# Editing a nanobody against Pseudomonas hibernation-promoting factor

The target is a Pseudomonas ribosome hibernation-promoting factor of the HPF/YfiA family: MQIEVTGRKIELTDSIREKASIAFNKLNDHYSGMKASLIFEKEKFRFRALTEYTCDKGGVYIAEAYHEDLYHAIDLACDKLRNQLSSKRTTH

The starting binder is a 116-residue nanobody: EVQLVESGGGLVQAGGSLRLFCAASGFTDDYGLIAWLRQAPGKRREWVALILEGGTILYADSVKDRFTISRDNAKNTVSLQMNSLKPEDTAIYFCARTDYYDRLLWGQGTQVTVSS

Co-folded model of the target and the binder:
């Protein structure tokens, strides 16, 4: 699965990239994907994680989340993707 | 229940312009993400323009400075102004929005064909 991480108004660290990779690979374990991307931005009091997930079968899912902790923002966005993915599947 | 209906697609020559519309009907909720996506023949569906919660607008690099997304909250519509169109922009264009439960809702799509 191809994973892309982009920072806006923030310097991306290896730790942020690793967190994103872990979160997207957890989705991939249940919902086989071709591509996942994260656009991550620091706002004044919080972080925004914008995520996209493209399944092998062609579905595209997009979610955003905000949190004062950047790792939680990533987790929340991926939880929203998981909810979208689970509602679109009839079988595993 | 929210329904999304795209309109404004058609055939246009390269260098031309089109404006797409997405009308929402049903109940109104305050969800943040609004998107235009496109799917060219034989390719994966890709987002081209987004309005995020809080109003931040993002464009895919391939359409930046040529496409403009805008929102009319009074009419509950979203539009995509497409200028300087290229044959590579030929695709079915979909409007998408997140609902109250962060589920992604889709319209049926509208065809845009750009001839060289």
């Amino acid at each position: 699965m191809q994973i892309e991480v982009t920072g806006r108004k923030i310097e991306l660290t290896d730790s942020i990239r690793e967190k994103a990779s872990i979160a997207f690979n957890k989705l991939n374990d249940h919902y086989s994907g071709m591509k996942a991307s994260l656009i991550f931005e620091k706002e004044k009091f919080r972080f925004r994680a914008l995520t996209e997930y493209t399944c092998d079968k062609g579905g595209v899912y997009i979610a955003e989340a905000y949190h004062e902790d950047l790792y939680h923002a990533i987790d929340l966005a991926c939880d929203k993707l998981r909810n979208q993915l689970s509602s679109k599947r009839t079988t595993h | 229940e929210v329904q999304l209906v795209e309109s404004g697609g058609g055939l246009v020559q390269a260098g031309g312009s089109l404006r797409l519309f997405c009308a929402a009907s049903g109940f109104t909720d305050d969800y943040g993400l609004i998107a235009w996506l496109r799917q060219a023949p034989g390719k994966r569906r890709e987002w081209v323009a987004l309005i995020l919660e809080g109003g931040t607008i993002l464009y895919a690099d391939s359409v930046k400075d040529r496409f403009t997304i805008s929102r009319d909250n009074a009419k509950n519509t979203v539009s995509l102004q497409m200028n300087s169109l290229k044959p590579e922009d030929t695709a079915i264009y979909f409007c998408a929005r997140t609902d109250y439960y962060d589920r992604l809702l889709w319209g049926q799509g509208t065809q845009v064909t750009v001839s060289s």

The site spans the target's strands and a neighbouring helix. On the target, L50, V60, Y61 and I62 offer a largely nonpolar surface, accompanied by charged R8, R48, E52 and E64, while the helix contributes K80 and Q84. Numbering runs sequentially along each chain and follows no antibody scheme.

Every structure and outcome here is computed, and none has been measured. Each step edits the parent sequence, meaning the best design so far, and is compared with it.

1. Binder L52, in CDR2, rests against target R48, L50 and E64. Is L52F predicted to raise affinity, lower it or leave it alone? It lowers predicted affinity sharply. No reliable bound pose emerges, so contacts cannot explain the loss, though the ring may fit poorly in this particular parent sequence.

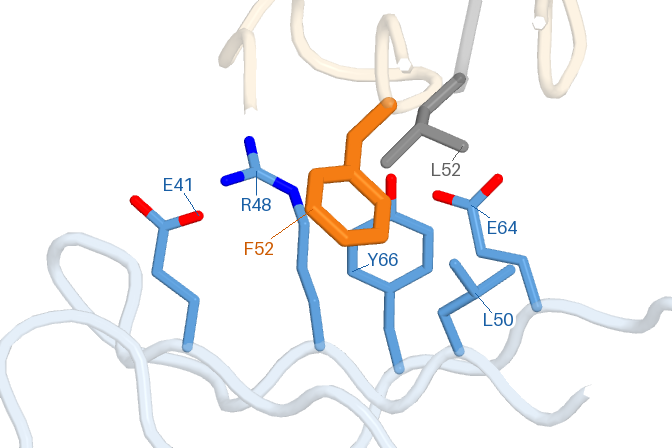
L52F is shown with the old side chain in gray, the new one in orange, and target R48, L50 and E64 in blue. In every panel, a dashed line is a polar contact in that particular model; a bond that most other predictions lack is treated as absent in the text.

2. L52H offers histidine to the same target trio of R48, L50 and E64. Would the modelled grip loosen? Yes, greatly. Again the binder cannot be placed with confidence; perhaps a polar ring is a poor substitute for leucine's packing.

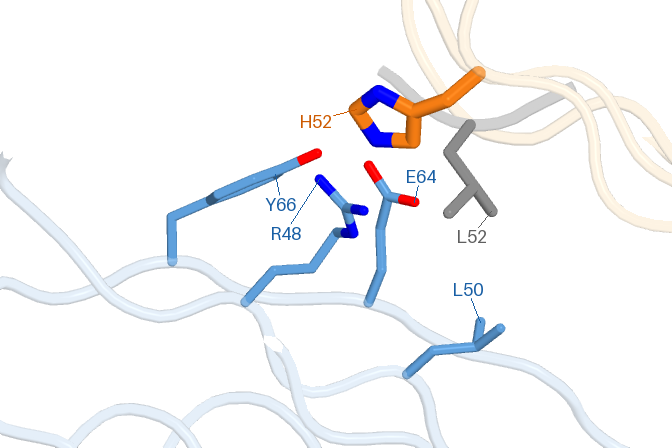
L52H is laid onto the earlier design's pose beside target R48, L50, E64 and Y66.

3. Binder L50, also in CDR2, touches the target's own L50. Should we expect L50Y to improve the binder? Yes, improvement is expected, and Y50 joins the parent sequence. Tyrosine keeps the old contact, reaches target I62 and hydrogen-bonds to target E52, while binder L37, T56 and L58 also gain contacts. The larger ring probably covers the nonpolar surface more fully.

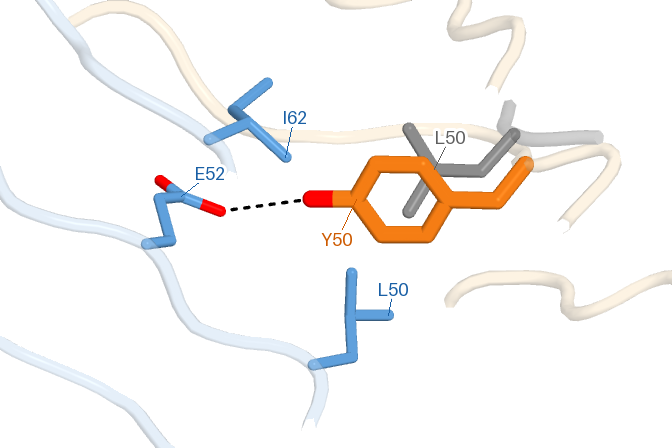
L50Y is shown with target L50, E52 and I62.

4. E53S, R103Q and L105F come together. In CDR2, E53 makes backbone hydrogen bonds with target E64 and Y66, its charge close to E64, while neither CDR3 residue has a steady target contact. Would you agree that this variant binds better? The prediction agrees, and all three edits carry forward. S53 keeps the backbone bond to target E64 and adds a side-chain bond, Q103 bonds to target S87 and leans on R89, and F105 grazes that same arginine. Relief of charge repulsion plausibly helps, but no edit can take sole credit.

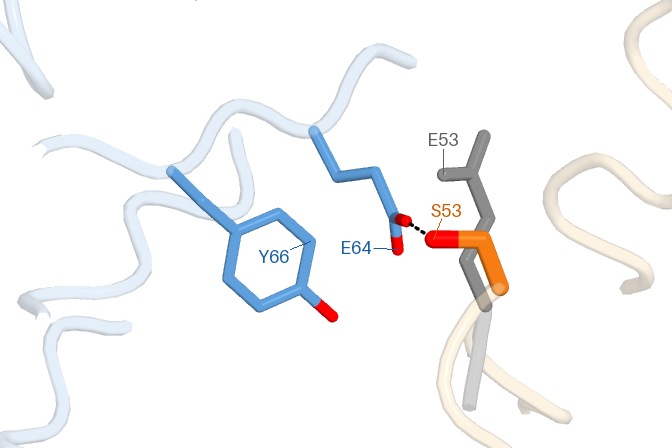
E53S is shown beside target E64 and Y66.

5. Binder Y50 lies against target L50 and I62 and bonds to E52. Would ordering Y50S give us a better binder? No, a far worse one is predicted. Serine only brushes target L50, which suggests that a hydroxyl is of little use here without the bulk and reach of the ring.

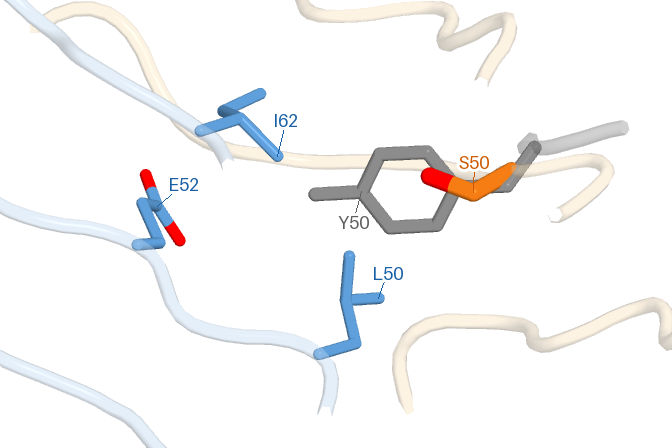
Y50S is shown with target L50, E52 and I62.

6. Take Y50I, T56A and L58E, all in CDR2. Y50 meets target L50, I62 and E52, T56 meets target R48, and L58 meets target R8. Is the combination enhancing, reducing or neutral for computed affinity? It is about neutral, so the parent sequence stands. I50 retains only target L50, and A56 scarcely reaches target R48. E58 forms salt bridges with target R8 and R48 and touches I39 and L50, but approaches the like charge of target E41. Gains and losses may cancel.

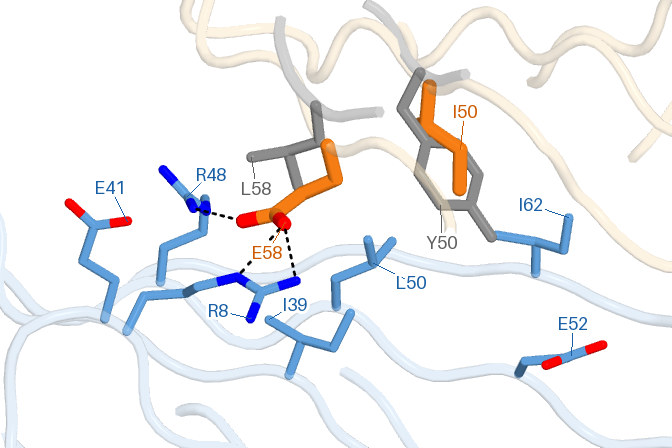
L58E and Y50I are shown among target R8, I39, E41, R48, L50, E52 and I62.

7. Binder L33, in CDR1, sits against target I62 and E64. Would L33N lose grip on the target? Yes, its predicted grip loosens severely, leaving no dependable pose. Asparagine is close to leucine in size, so its polarity is the likely difficulty beside target I62.

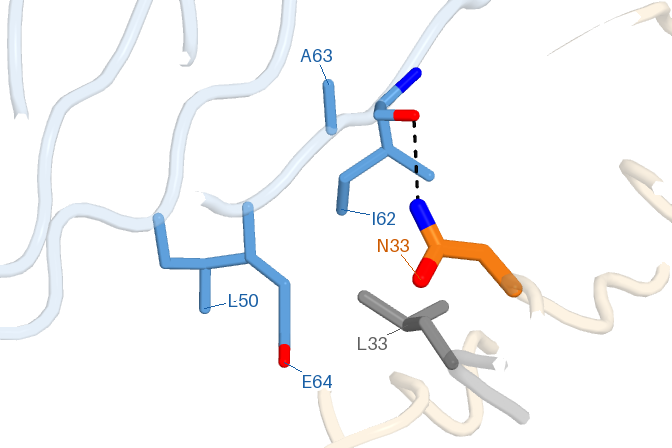
L33N is shown near target L50, I62 and E64.

8. Binder T98, in CDR3, only skims target I62 and Q84. If we introduce T98D, should we expect improvement? No, expect a steep decline. There is no trustworthy pose to inspect, but burying a carboxylate near nonpolar surface could be costly even where the original contact is light.

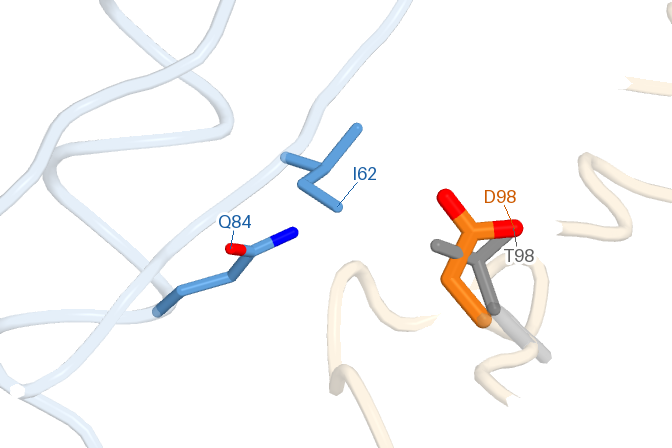
T98D is laid onto the earlier design's pose near target I62 and Q84.

9. Now pair D30T with L52F. D30, in CDR1, has no lasting target contact, and L52 still touches target R48, L50 and E64. Does a claim of better binding hold? In the prediction it does, and both edits are kept. F52 has leucine's partners, and T30 still has no steady partner. Binder L58 regains target I39, while Y50 loses its bond to target E52. Since L52F alone fares badly in step 1, the difference presumably lies in D30T, the edits adopted since, or both; the contacts do not settle which.

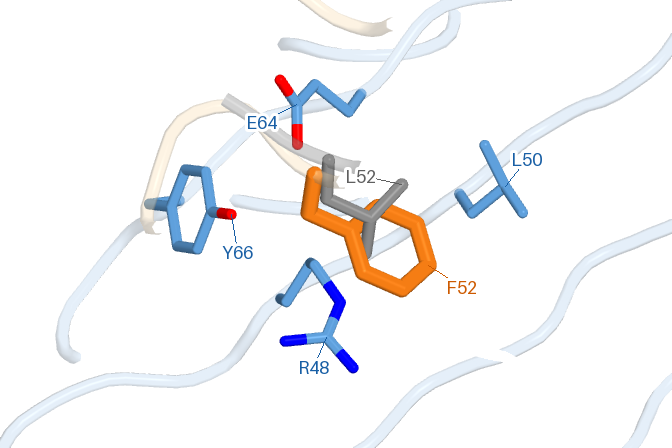
L52F is shown with target R48, L50, E64 and Y66.

10. Consider L33Y, S53R and L58V. L33 now touches target L50, I62 and E64, S53 bonds to target E64, and L58 rests on target R8 and I39. Would ordering this variant get us a better binder? No, it is computed to be much worse, with no credible bound arrangement. Crowding by tyrosine or arginine is possible, but the edits cannot be judged separately.

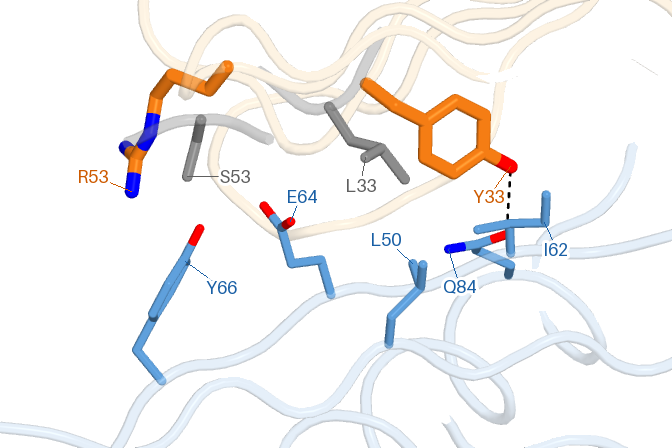
L33Y and S53R are shown with target L50, I62, E64, Y66 and Q84.

11. Binder I57, in CDR2, makes no steady contact with the target. Does I57Y enhance affinity, reduce it or do neither? Predicted affinity is about unchanged, and I57 stays. Tyrosine finds no regular partner either, which probably explains the indifference, although binder T56 and Q103 pick up contacts.

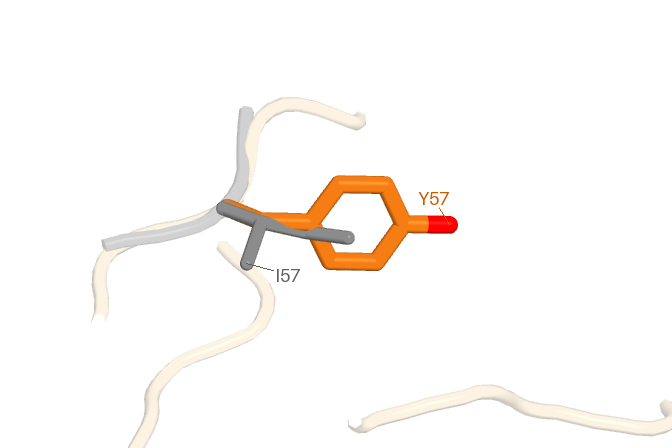
I57Y is shown with no target residue close enough to be drawn.

12. Binder G54, in CDR2, lightly touches target Y66. Would G54S loosen the grip? No, the modelled grip tightens, and S54 enters the parent sequence. Serine settles against target Y66 and hydrogen-bonds to both it and target E43. A small hydroxyl-bearing side chain seems to reach polar partners that glycine leaves unused.

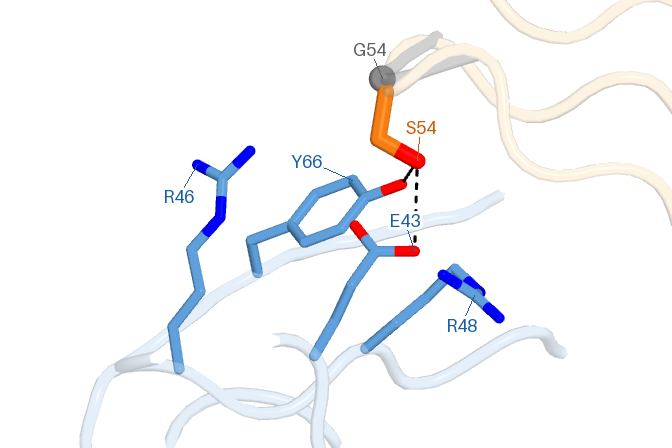
G54S is shown with target E43, R46, R48 and Y66.

13. L33M and L104F change two leucines, L33 against target L50, I62 and E64, and CDR3's L104 against target Y61 and I62. Should we expect a gain? No, expect a large decline, with no convincing pose. Both replacements are hydrophobic, so shape probably matters too, though either edit could be responsible.

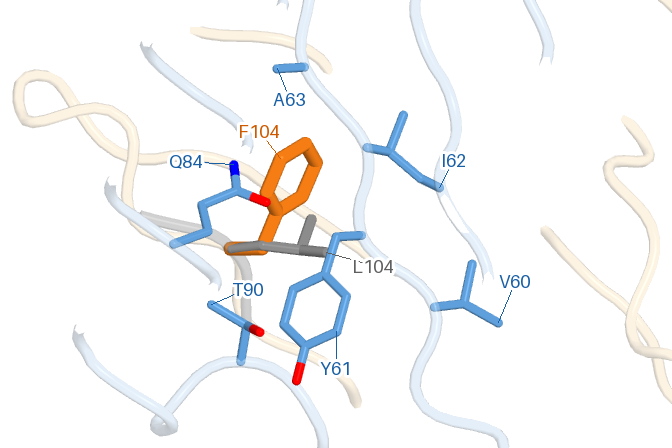
L104F is laid onto the earlier design's pose near target V60, Y61, I62 and Q84.

14. Binder T56 now hydrogen-bonds to target E43. Would you agree that T56Y makes a better binder? The prediction disagrees: it binds worse. Tyrosine lies against target E41 and R48 but gives up the hydrogen bond, and the new packing apparently fails to repay that loss.

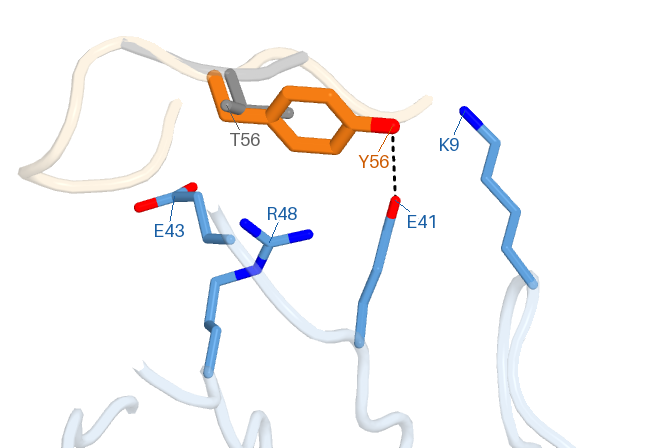
T56Y is shown beside target K9, E41, E43 and R48.

15. L33P replaces the leucine touching target L50, I62 and E64 with proline. Would ordering it give us a better binder? No, a much poorer one is predicted, and its placement is uncertain. Proline has less reach and restricts the backbone, and either property could disturb the packing.

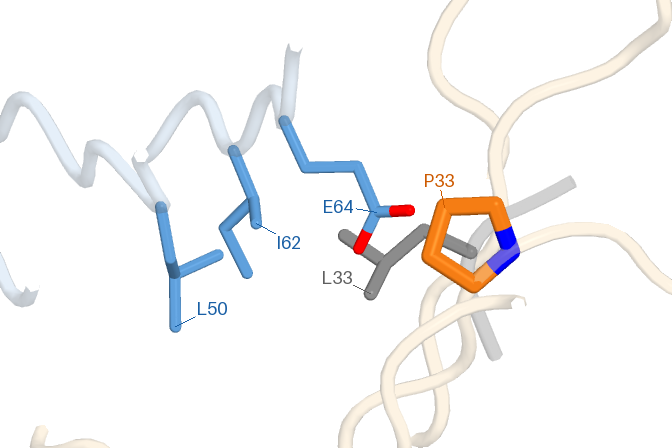
L33P is shown with target L50, I62 and E64.

16. Y50P and F52I alter two CDR2 rings, Y50 on target L50 and I62, and F52 on target R48, L50 and E64. Does computed affinity rise, fall or hold? It falls a long way, and no reliable pose remains. Proline may distort the strand leading into the loop, but its effect is not isolated from that of F52I.

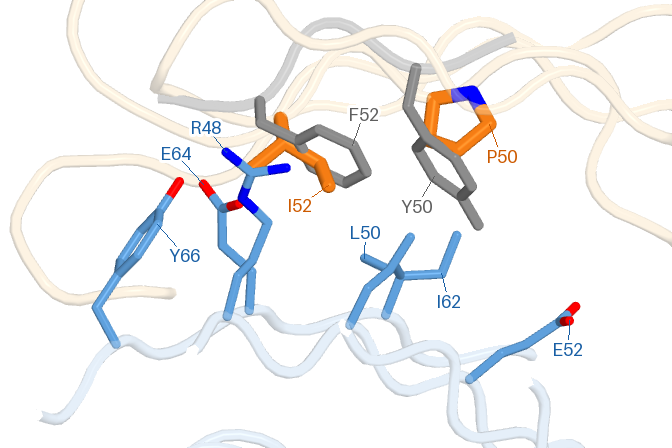
F52I and Y50P are shown among target R48, L50, E52, I62 and E64.

17. Binder L58 leans on target R8 and I39. Would L58S lose grip? Yes, its predicted grip loosens. Serine just grazes target R8 and no longer meets I39, so it is probably too short to replace leucine's packing.

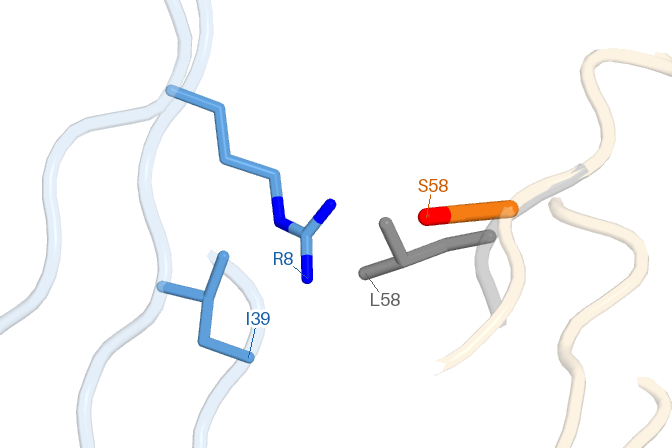
L58S is shown beside target R8 and I39.

18. Binder L104 nestles against target Y61 and I62. Should we expect L104Q to improve matters? No, expect a heavy decline. Without a dependable pose we can only infer that a polar amide suits this nonpolar patch poorly.

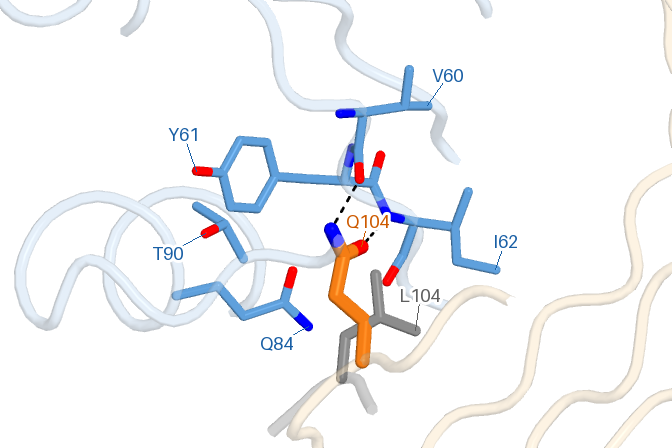
L104Q is shown near target V60, Y61, I62 and Q84.

The best design overall comes from step 12. It carries D30T, L50Y, L52F, E53S, G54S, R103Q and L105F, has a confidently modelled interface, and is predicted to bind far better than the starting nanobody.

Its sequence is: EVQLVESGGGLVQAGGSLRLFCAASGFTDTYGLIAWLRQAPGKRREWVAYIFSSGTILYADSVKDRFTISRDNAKNTVSLQMNSLKPEDTAIYFCARTDYYDQLFWGQGTQVTVSS

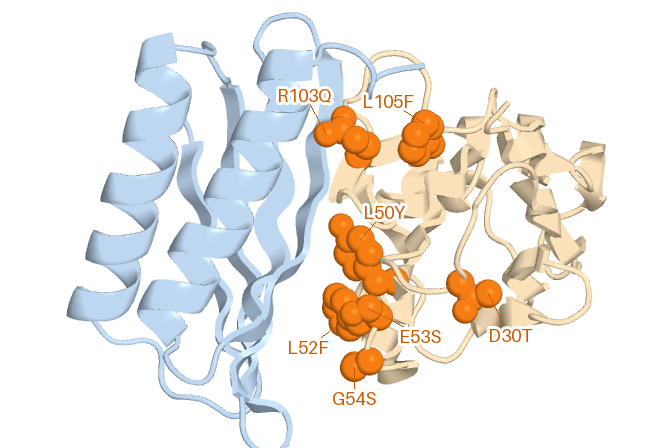
The whole final complex is shown with the target in pale blue, the binder in pale orange and the side chains that differ from the start as orange spheres.

What, then, does this target want from a binder? The predictions favor well-fitted hydrophobic cover over target L50, V60, Y61 and I62. The binder supplies it with leucines at 33 and 104 and a large side chain at 50, preferably tyrosine, supported by framework L37 and W106. Phenylalanine serves at 52, though only in the company of other edits, and leucine at 58 extends the packing to target R8 and I39.

Around that centre, the predictions favor small hydrogen-bonding side chains in CDR2: S53 for target E64, S54 for target E43 and Y66, and T56 for target E43. In CDR3, D102 pairs with target K80 and Q103 bonds to target S87.

They disfavor polar replacements for the binder's leucines at 33 and 104, proline at 33, serine at 50 or 58, aspartate at 98, tyrosine at 56 and, at least in the starting sequence, histidine at 52. A negative charge beside target E64 is probably also best avoided.